# Designing a minibinder against a GIY-YIG nuclease family protein

The target is a GIY-YIG nuclease family protein from Gammaproteobacteria. Its site is a largely hydrophobic stretch of strands, flanked by helices and loops.

Target sequence: MNHQNTPAATPWYVYMVRCCDDSLYTGITSDPVRRARQHNGDLVNGARYTRVRRPVTLVFVEAAVNRSAAAKREHAIKSMSRNRKESLVQQSHEVNQLQASANNH

Starting binder, 81 residues: QQRRRRRRRRSRRQRRQERLRKMVFLLASHNIFRNLKKMGLLSEKGKKEFLELIKEGAKDPSEIDEIFDKIWELKQKLVNQ

Backbone model:
Amino acid sequence: MNHQNTPAATPWYVYMVRCCDDSLYTGITSDPVRRARQHNGDLVNGARYTRVRRPVTLVFVEAAVNRSAAAKREHAIKSMSRNRKESLVQQSHEVNQLQASANNH
Amino acid sequence: QQRRRRRRRRSRRQRRQERLRKMVFLLASHNIFRNLKKMGLLSEKGKKEFLELIKEGAKDPSEIDEIFDKIWELKQKLVNQ
């Protein structure tokens, strides 16, 4: 999913994790797998917010064309109401549950 | 040489990482699919092709990177035309 030597081809990601207290944390990263592990303490350099609210679960991932686009999208998501954020998460959750049950609709 | 593919006792960290890679792929790919549908950029044939790519990546973790590159390239073509 990453291009090593291409200046503009590598996507960045906006993500949300759900924390143990049901709060949502939004961030950006070039590597959502590594970032989720950092948030849960499997790797160093998590975030203070999530450290005290572990375990956290990745519930939303959106690819953007570059870091600047991801940052703008992150800002937009952080400005959303809780209900709107939950709508984004619910759409992703429904897709995950359908795939986990081995059905396509 | 018999470093067997049955290293059954892969670390708990390795198994979690493999599961996370699949989850990231599914979340990101379905997000792209949903947005393309909302923008009216997918024909019925295009919807089927897209979903087959997602299904292929979900079956085999070793193909995830290649499949996602195909999905990303297709999205860029449709959005930028």

All structures and effects on binding here come from a computer model's assessment of the interface, not from measurement. The binder meets the site with helices 1 and 3. Each mutant is built on, and compared with, the best design so far, which I call the template.

## The middle of helix 1

The first replacement is L27M, at a binder leucine that rests against target L58, V59, V61 and S92. The mutant underperforms badly in silico, and the model cannot place it reliably. Methionine is also hydrophobic, so this patch probably needs leucine's branched, less flexible shape.

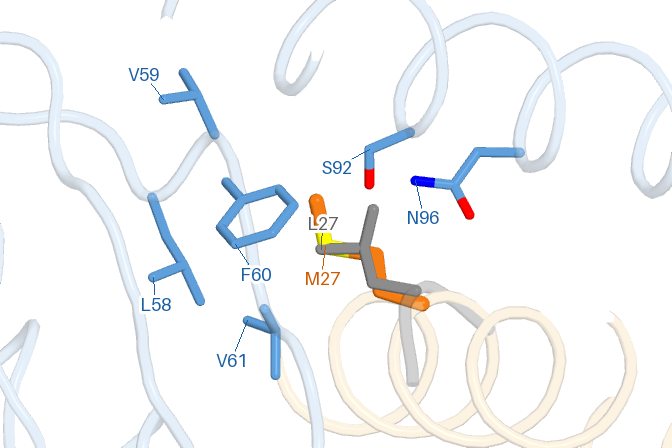
L27M near target L58, V59, F60 and V61, with the old side chain gray, the new one orange and target residues blue. Each close-up shows one of several predicted models, with close polar atoms joined by dashes; the text follows the consensus of the predictions, so the two can differ.

V24I adds a carbon to the valine touching target P32 and V33. By the model, binding becomes far less likely. No dependable bound structure emerges, but a snug fit with little spare room would explain the result.

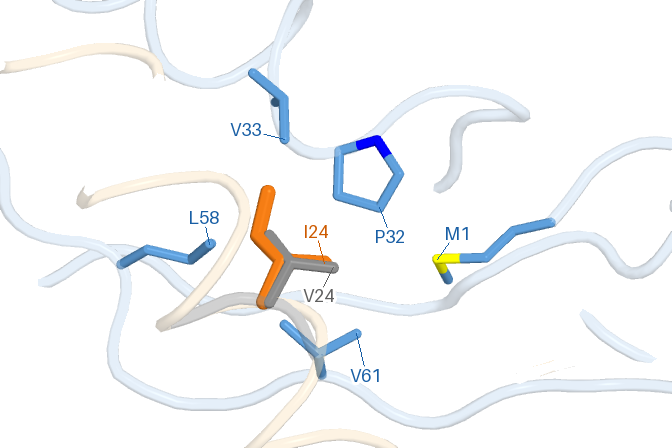
V24I laid onto the template's pose, near target P32, V33, L58 and V61.

K22E reverses the charge of a residue with no consistent target contact. This mutant outperforms the starting design in silico and becomes the template. The glutamate has no steady partner either, so contacts do not explain the gain. It may help by offsetting some of helix 1's dense positive charge.

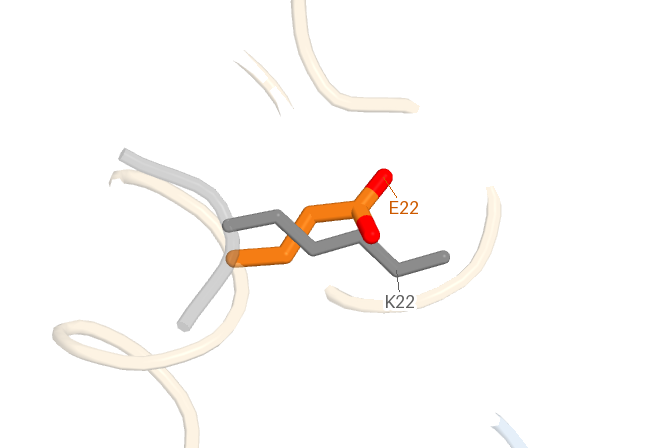
K22E, with no target residue close enough to be drawn.

Next comes L20F+V24A+N31D. In the template, L20 lies against target V33, A36 and R37, V24 meets target P32 and V33, and N31 hydrogen-bonds to the backbone of target V61. The mutant is far less likely to bind, by the model, and has no trustworthy pose. Phenylalanine could crowd the target helix, alanine could leave a gap, and aspartate lacks asparagine's hydrogen-bond donor, but their effects cannot be separated.

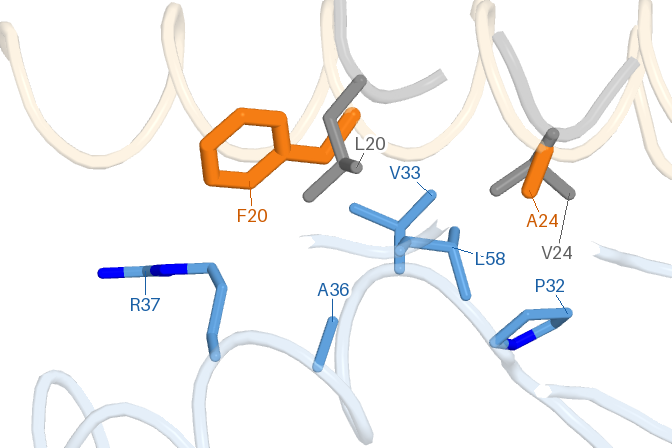
L20F+V24A beside target P32, V33, A36 and R37.

V24N puts a polar amide where valine meets target P32 and V33. In silico it underperforms by a wide margin, leaving its placement uncertain. Taken with V24I, this suggests that the position needs both valine's size and its nonpolar surface.

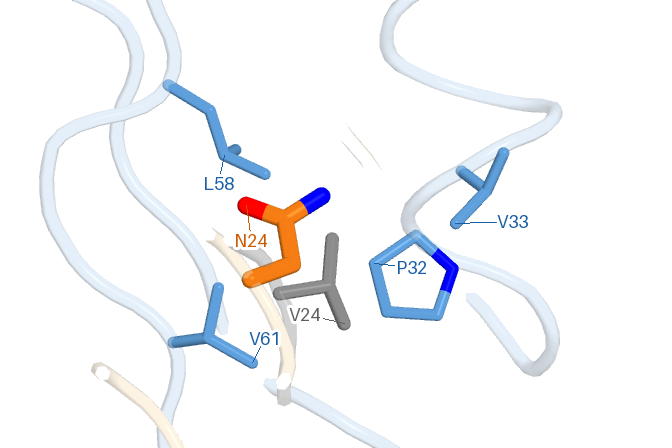
V24N laid onto the template's pose, near target P32 and V33.

## Along the target's strands and neighboring helix

In R19L+A28L+K75R, the original R19 has no regular partner, A28 sits against target V61, and K75 grazes target V65. The mutant performs about like the template in silico and is not kept. Binder L28 reaches target Y13, V61, E62 and A63, binder N31 gains contact with target E62, and binder W72 hydrogen-bonds to the backbone of target A9. However, L27 loses contact with target F60, and N31 loses its hydrogen bond to target V61. The gains and losses may cancel.

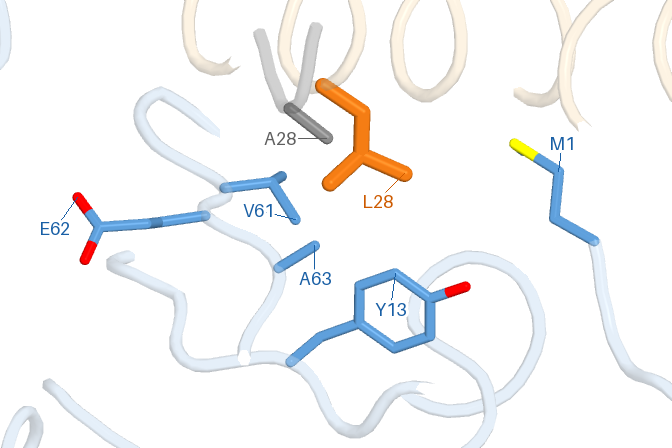
A28L among target Y13, V61, E62 and A63.

On helix 3, F68Y adds a hydroxyl to the ring that leans on target Y13. The model rates this mutant far less likely to bind and gives no reliable arrangement for it. In the template's binding geometry, the hydroxyl may lack room or a polar partner.

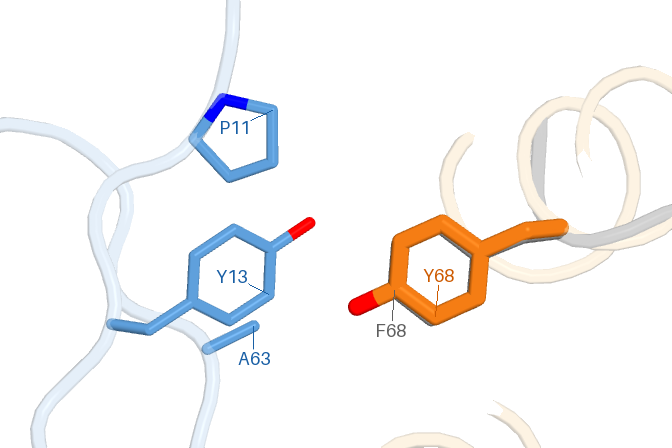
F68Y laid onto the template's pose, near target P11, Y13 and A63.

L20I moves the branch point of the side chain covering target V33, A36 and R37. The result heavily underperforms in silico, with no convincing pose. Branching next to the backbone may spoil the fit against the target helix, and it is also less favorable for the binder's own helix.

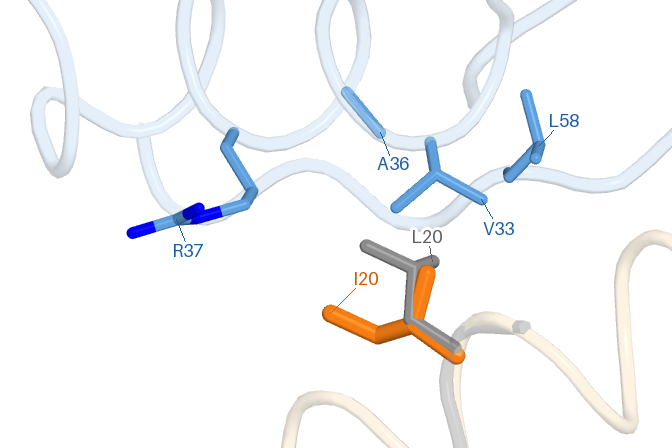
L20I laid onto the template's pose, near target V33, A36 and R37.

R21Y replaces an arginine lying against target V33. Binding is much less likely, by the model, and the new contacts are uncertain. A broad, rigid ring may fit poorly where a flexible, charged chain can touch valine while keeping its tip in water.

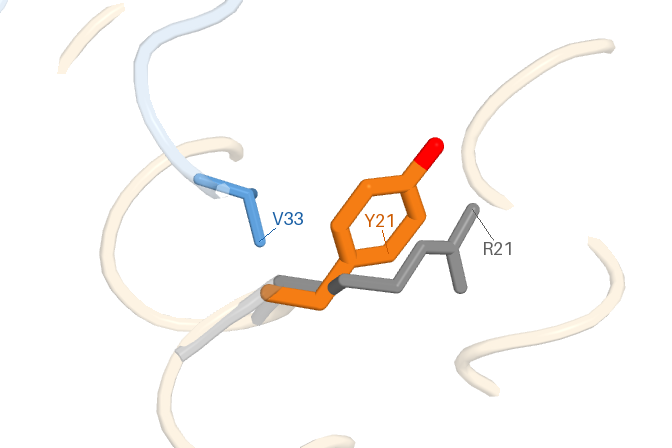
R21Y laid onto the template's pose, beside target V33.

## The rim of the interface

D69M changes a helix 3 aspartate that makes no lasting target contact. In silico the mutant outperforms the template, so D69M is carried forward with K22E. The methionine just brushes target loop residues A8, A9 and P11. A nonpolar chain plausibly suits them better than a carboxylate, though such light contact is thin evidence.

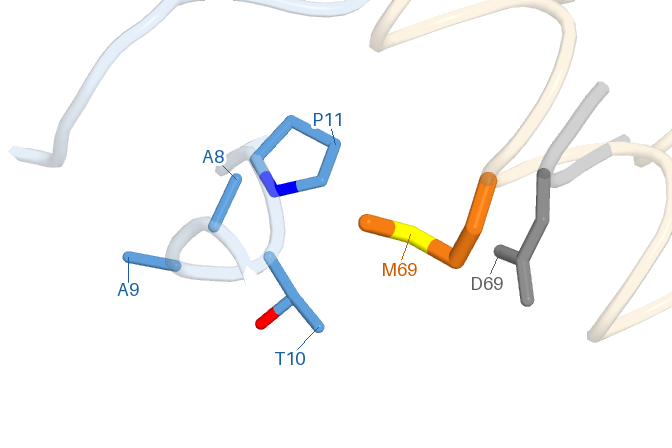
D69M beside target A8, A9, T10 and P11.

M23R+N35T+K77R alters a methionine that skims target L58, along with two residues lacking steady contacts. This mutant is more likely to bind, by the model, and all three replacements join the template. Binder R23 now lies against target L58 and hydrogen-bonds to its backbone, while T35 and R77 remain without partners. Arginine can offer both a nonpolar stem and a donor tip to a strand, but no mutant isolates M23R, so the gain belongs to the set.

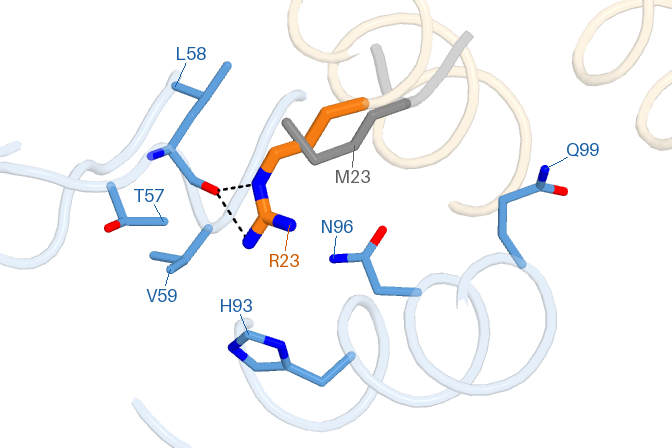
M23R near target T57, L58, V59 and N96.

R21K returns to the arginine beside target V33. In silico, performance is essentially unchanged, and the template keeps arginine. Lysine preserves the V33 contact, which, given the tyrosine result, suggests that a long, flexible, positive side chain suits this spot.

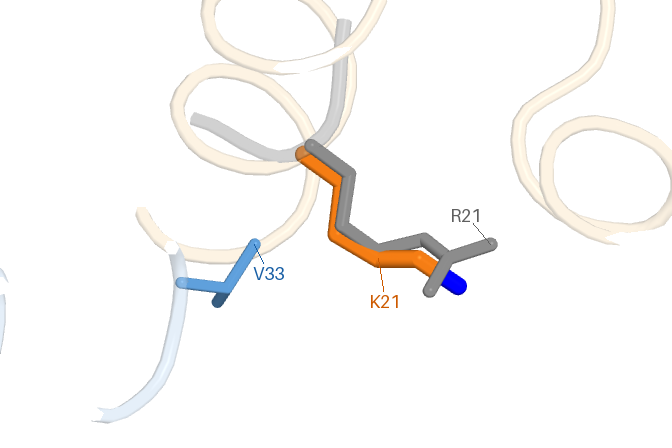
R21K beside target V33.

E66R reverses a charge on helix 3, where the glutamate has no stable target contact. The model finds the mutant about as likely to bind, and it is not adopted. Arginine finds no partner either, so the charge here seems to matter little.

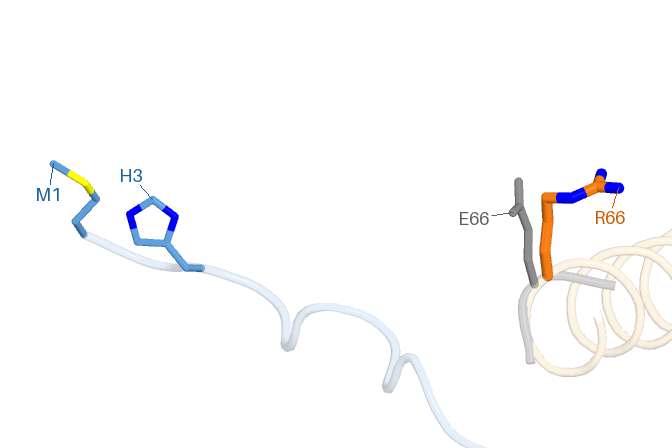
E66R with target M1 and H3.

## Around target V61

A28F places an aromatic ring where alanine touches target V61. It underperforms severely in silico and cannot be positioned with confidence. Since leucine is tolerated here in an earlier combination, the problem is probably the ring's bulk and rigidity, and some growth beyond alanine seems possible.

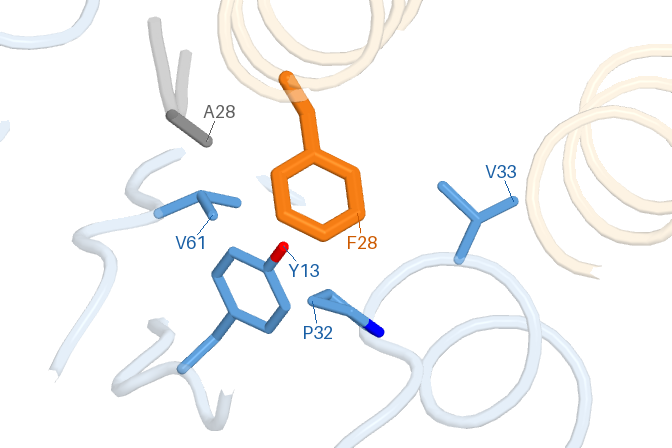
A28F among target Y13, P32, V33 and V61.

E22D+L27Q+A28W changes three interface residues. In the current template, E22 touches target Q99, L27 covers target L58 through V61, and A28 meets target V61. By the model, this mutant is far less likely to bind, and no clear pose results. A polar glutamine on the hydrophobic strand and a large ring at position 28 are both plausible causes, given L27M and A28F. The shorter aspartate could contribute too.

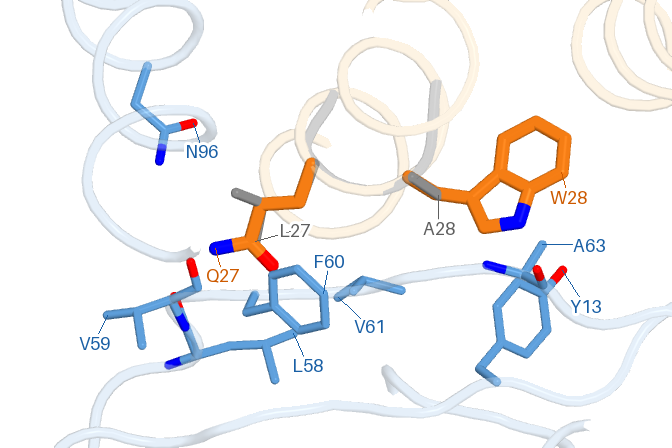
L27Q+A28W laid onto the template's pose, near target Y13, L58, V59, F60 and V61.

## The flanks at target R37 and Y13

Q17N shortens a glutamine that only lightly touches target R37. The mutant roughly matches the template in silico and is set aside. Asparagine grazes target V33 and R37, so neither amide appears to contribute much.

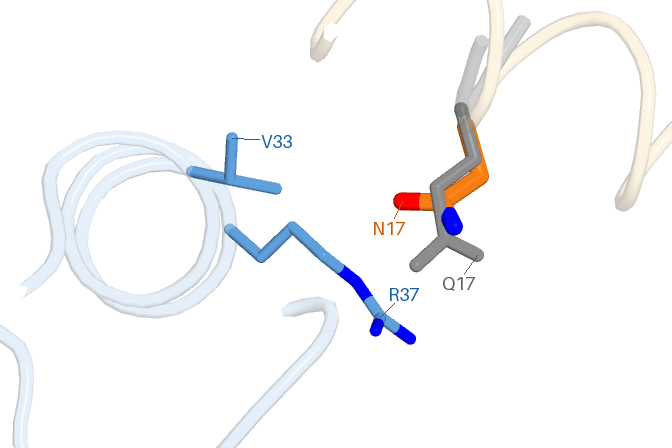
Q17N near target V33 and R37.

L20R+F68Y+M69F spans both contacting helices. Beforehand, L20 rests on target V33, A36 and R37, F68 meets target Y13, and M69 brushes target P11. The mutant is about as likely to bind, by the model, and the template stays.

The pose, however, is different. Binder R20 contacts target C20 and hydrogen-bonds to its backbone. Binder Y68 lies on target L58 and V59, with a hydrogen bond to the V59 backbone, and binder F69 meets target Y13, P32, V33 and V61. Helix 3 thus takes over surface that helix 1 covers in the template. That may explain why F68Y is tolerated here, and it does not show that these replacements suit the original pose.

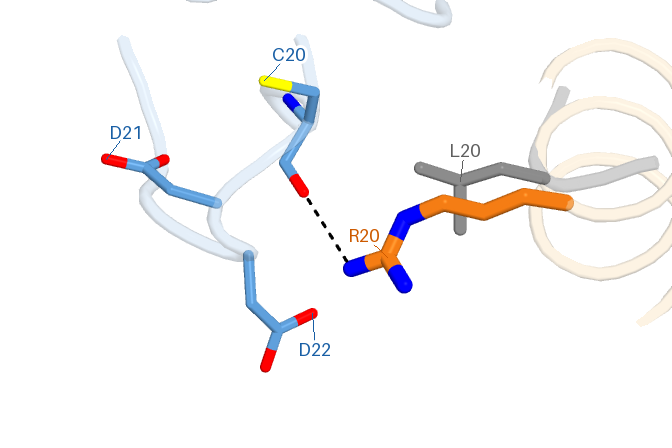
L20R with the template laid onto the new pose, near target C20, D21 and D22.

## What the site wants

The best design carries K22E+M23R+N35T+D69M+K77R. It far outperforms the starting binder in silico, and its interface is predicted with confidence.

Final sequence: QQRRRRRRRRSRRQRRQERLRERVFLLASHNIFRTLKKMGLLSEKGKKEFLELIKEGAKDPSEIDEIFMKIWELKQRLVNQ

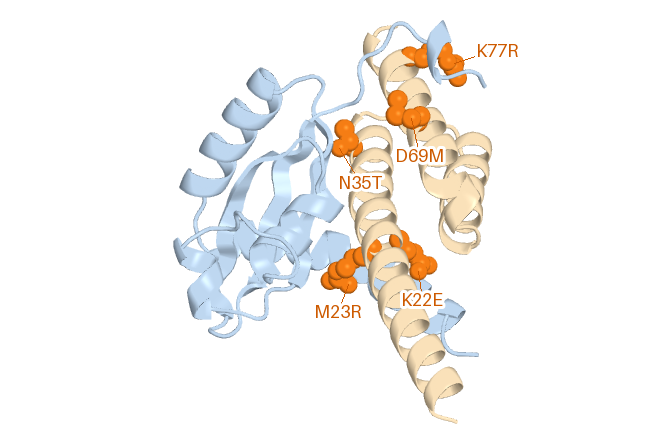
The final complex, with the target pale blue, the binder pale orange and side chains that differ from the start as orange spheres.

The predictions favor a closely fitted aliphatic face on binder helix 1: L20 against target V33, A36 and R37, V24 against target P32 and V33, and L27 across target L58 to V61. Even conservative replacements at these positions sharply reduce predicted binding. Beside them, the model favors arginine or lysine at binder position 21 and a nonaromatic residue such as alanine at 28.

On helix 3, this pose prefers phenylalanine at 68 against target Y13. Binder W72 covers target P11 and A63 to V65, while binder L26, H30 and R34 line the target helix running from Q91 to Q99, although none of these four is varied.

Around that core, the favored design has glutamate at 22, methionine at 69, and hydrogen bonds from R23 and N31 to the backbone of target L58 and V61. The predictions favor making changes at this rim, while avoiding rings at 21 or 28, polar side chains at 24 or 27, and any reshaping of L20, V24 or L27.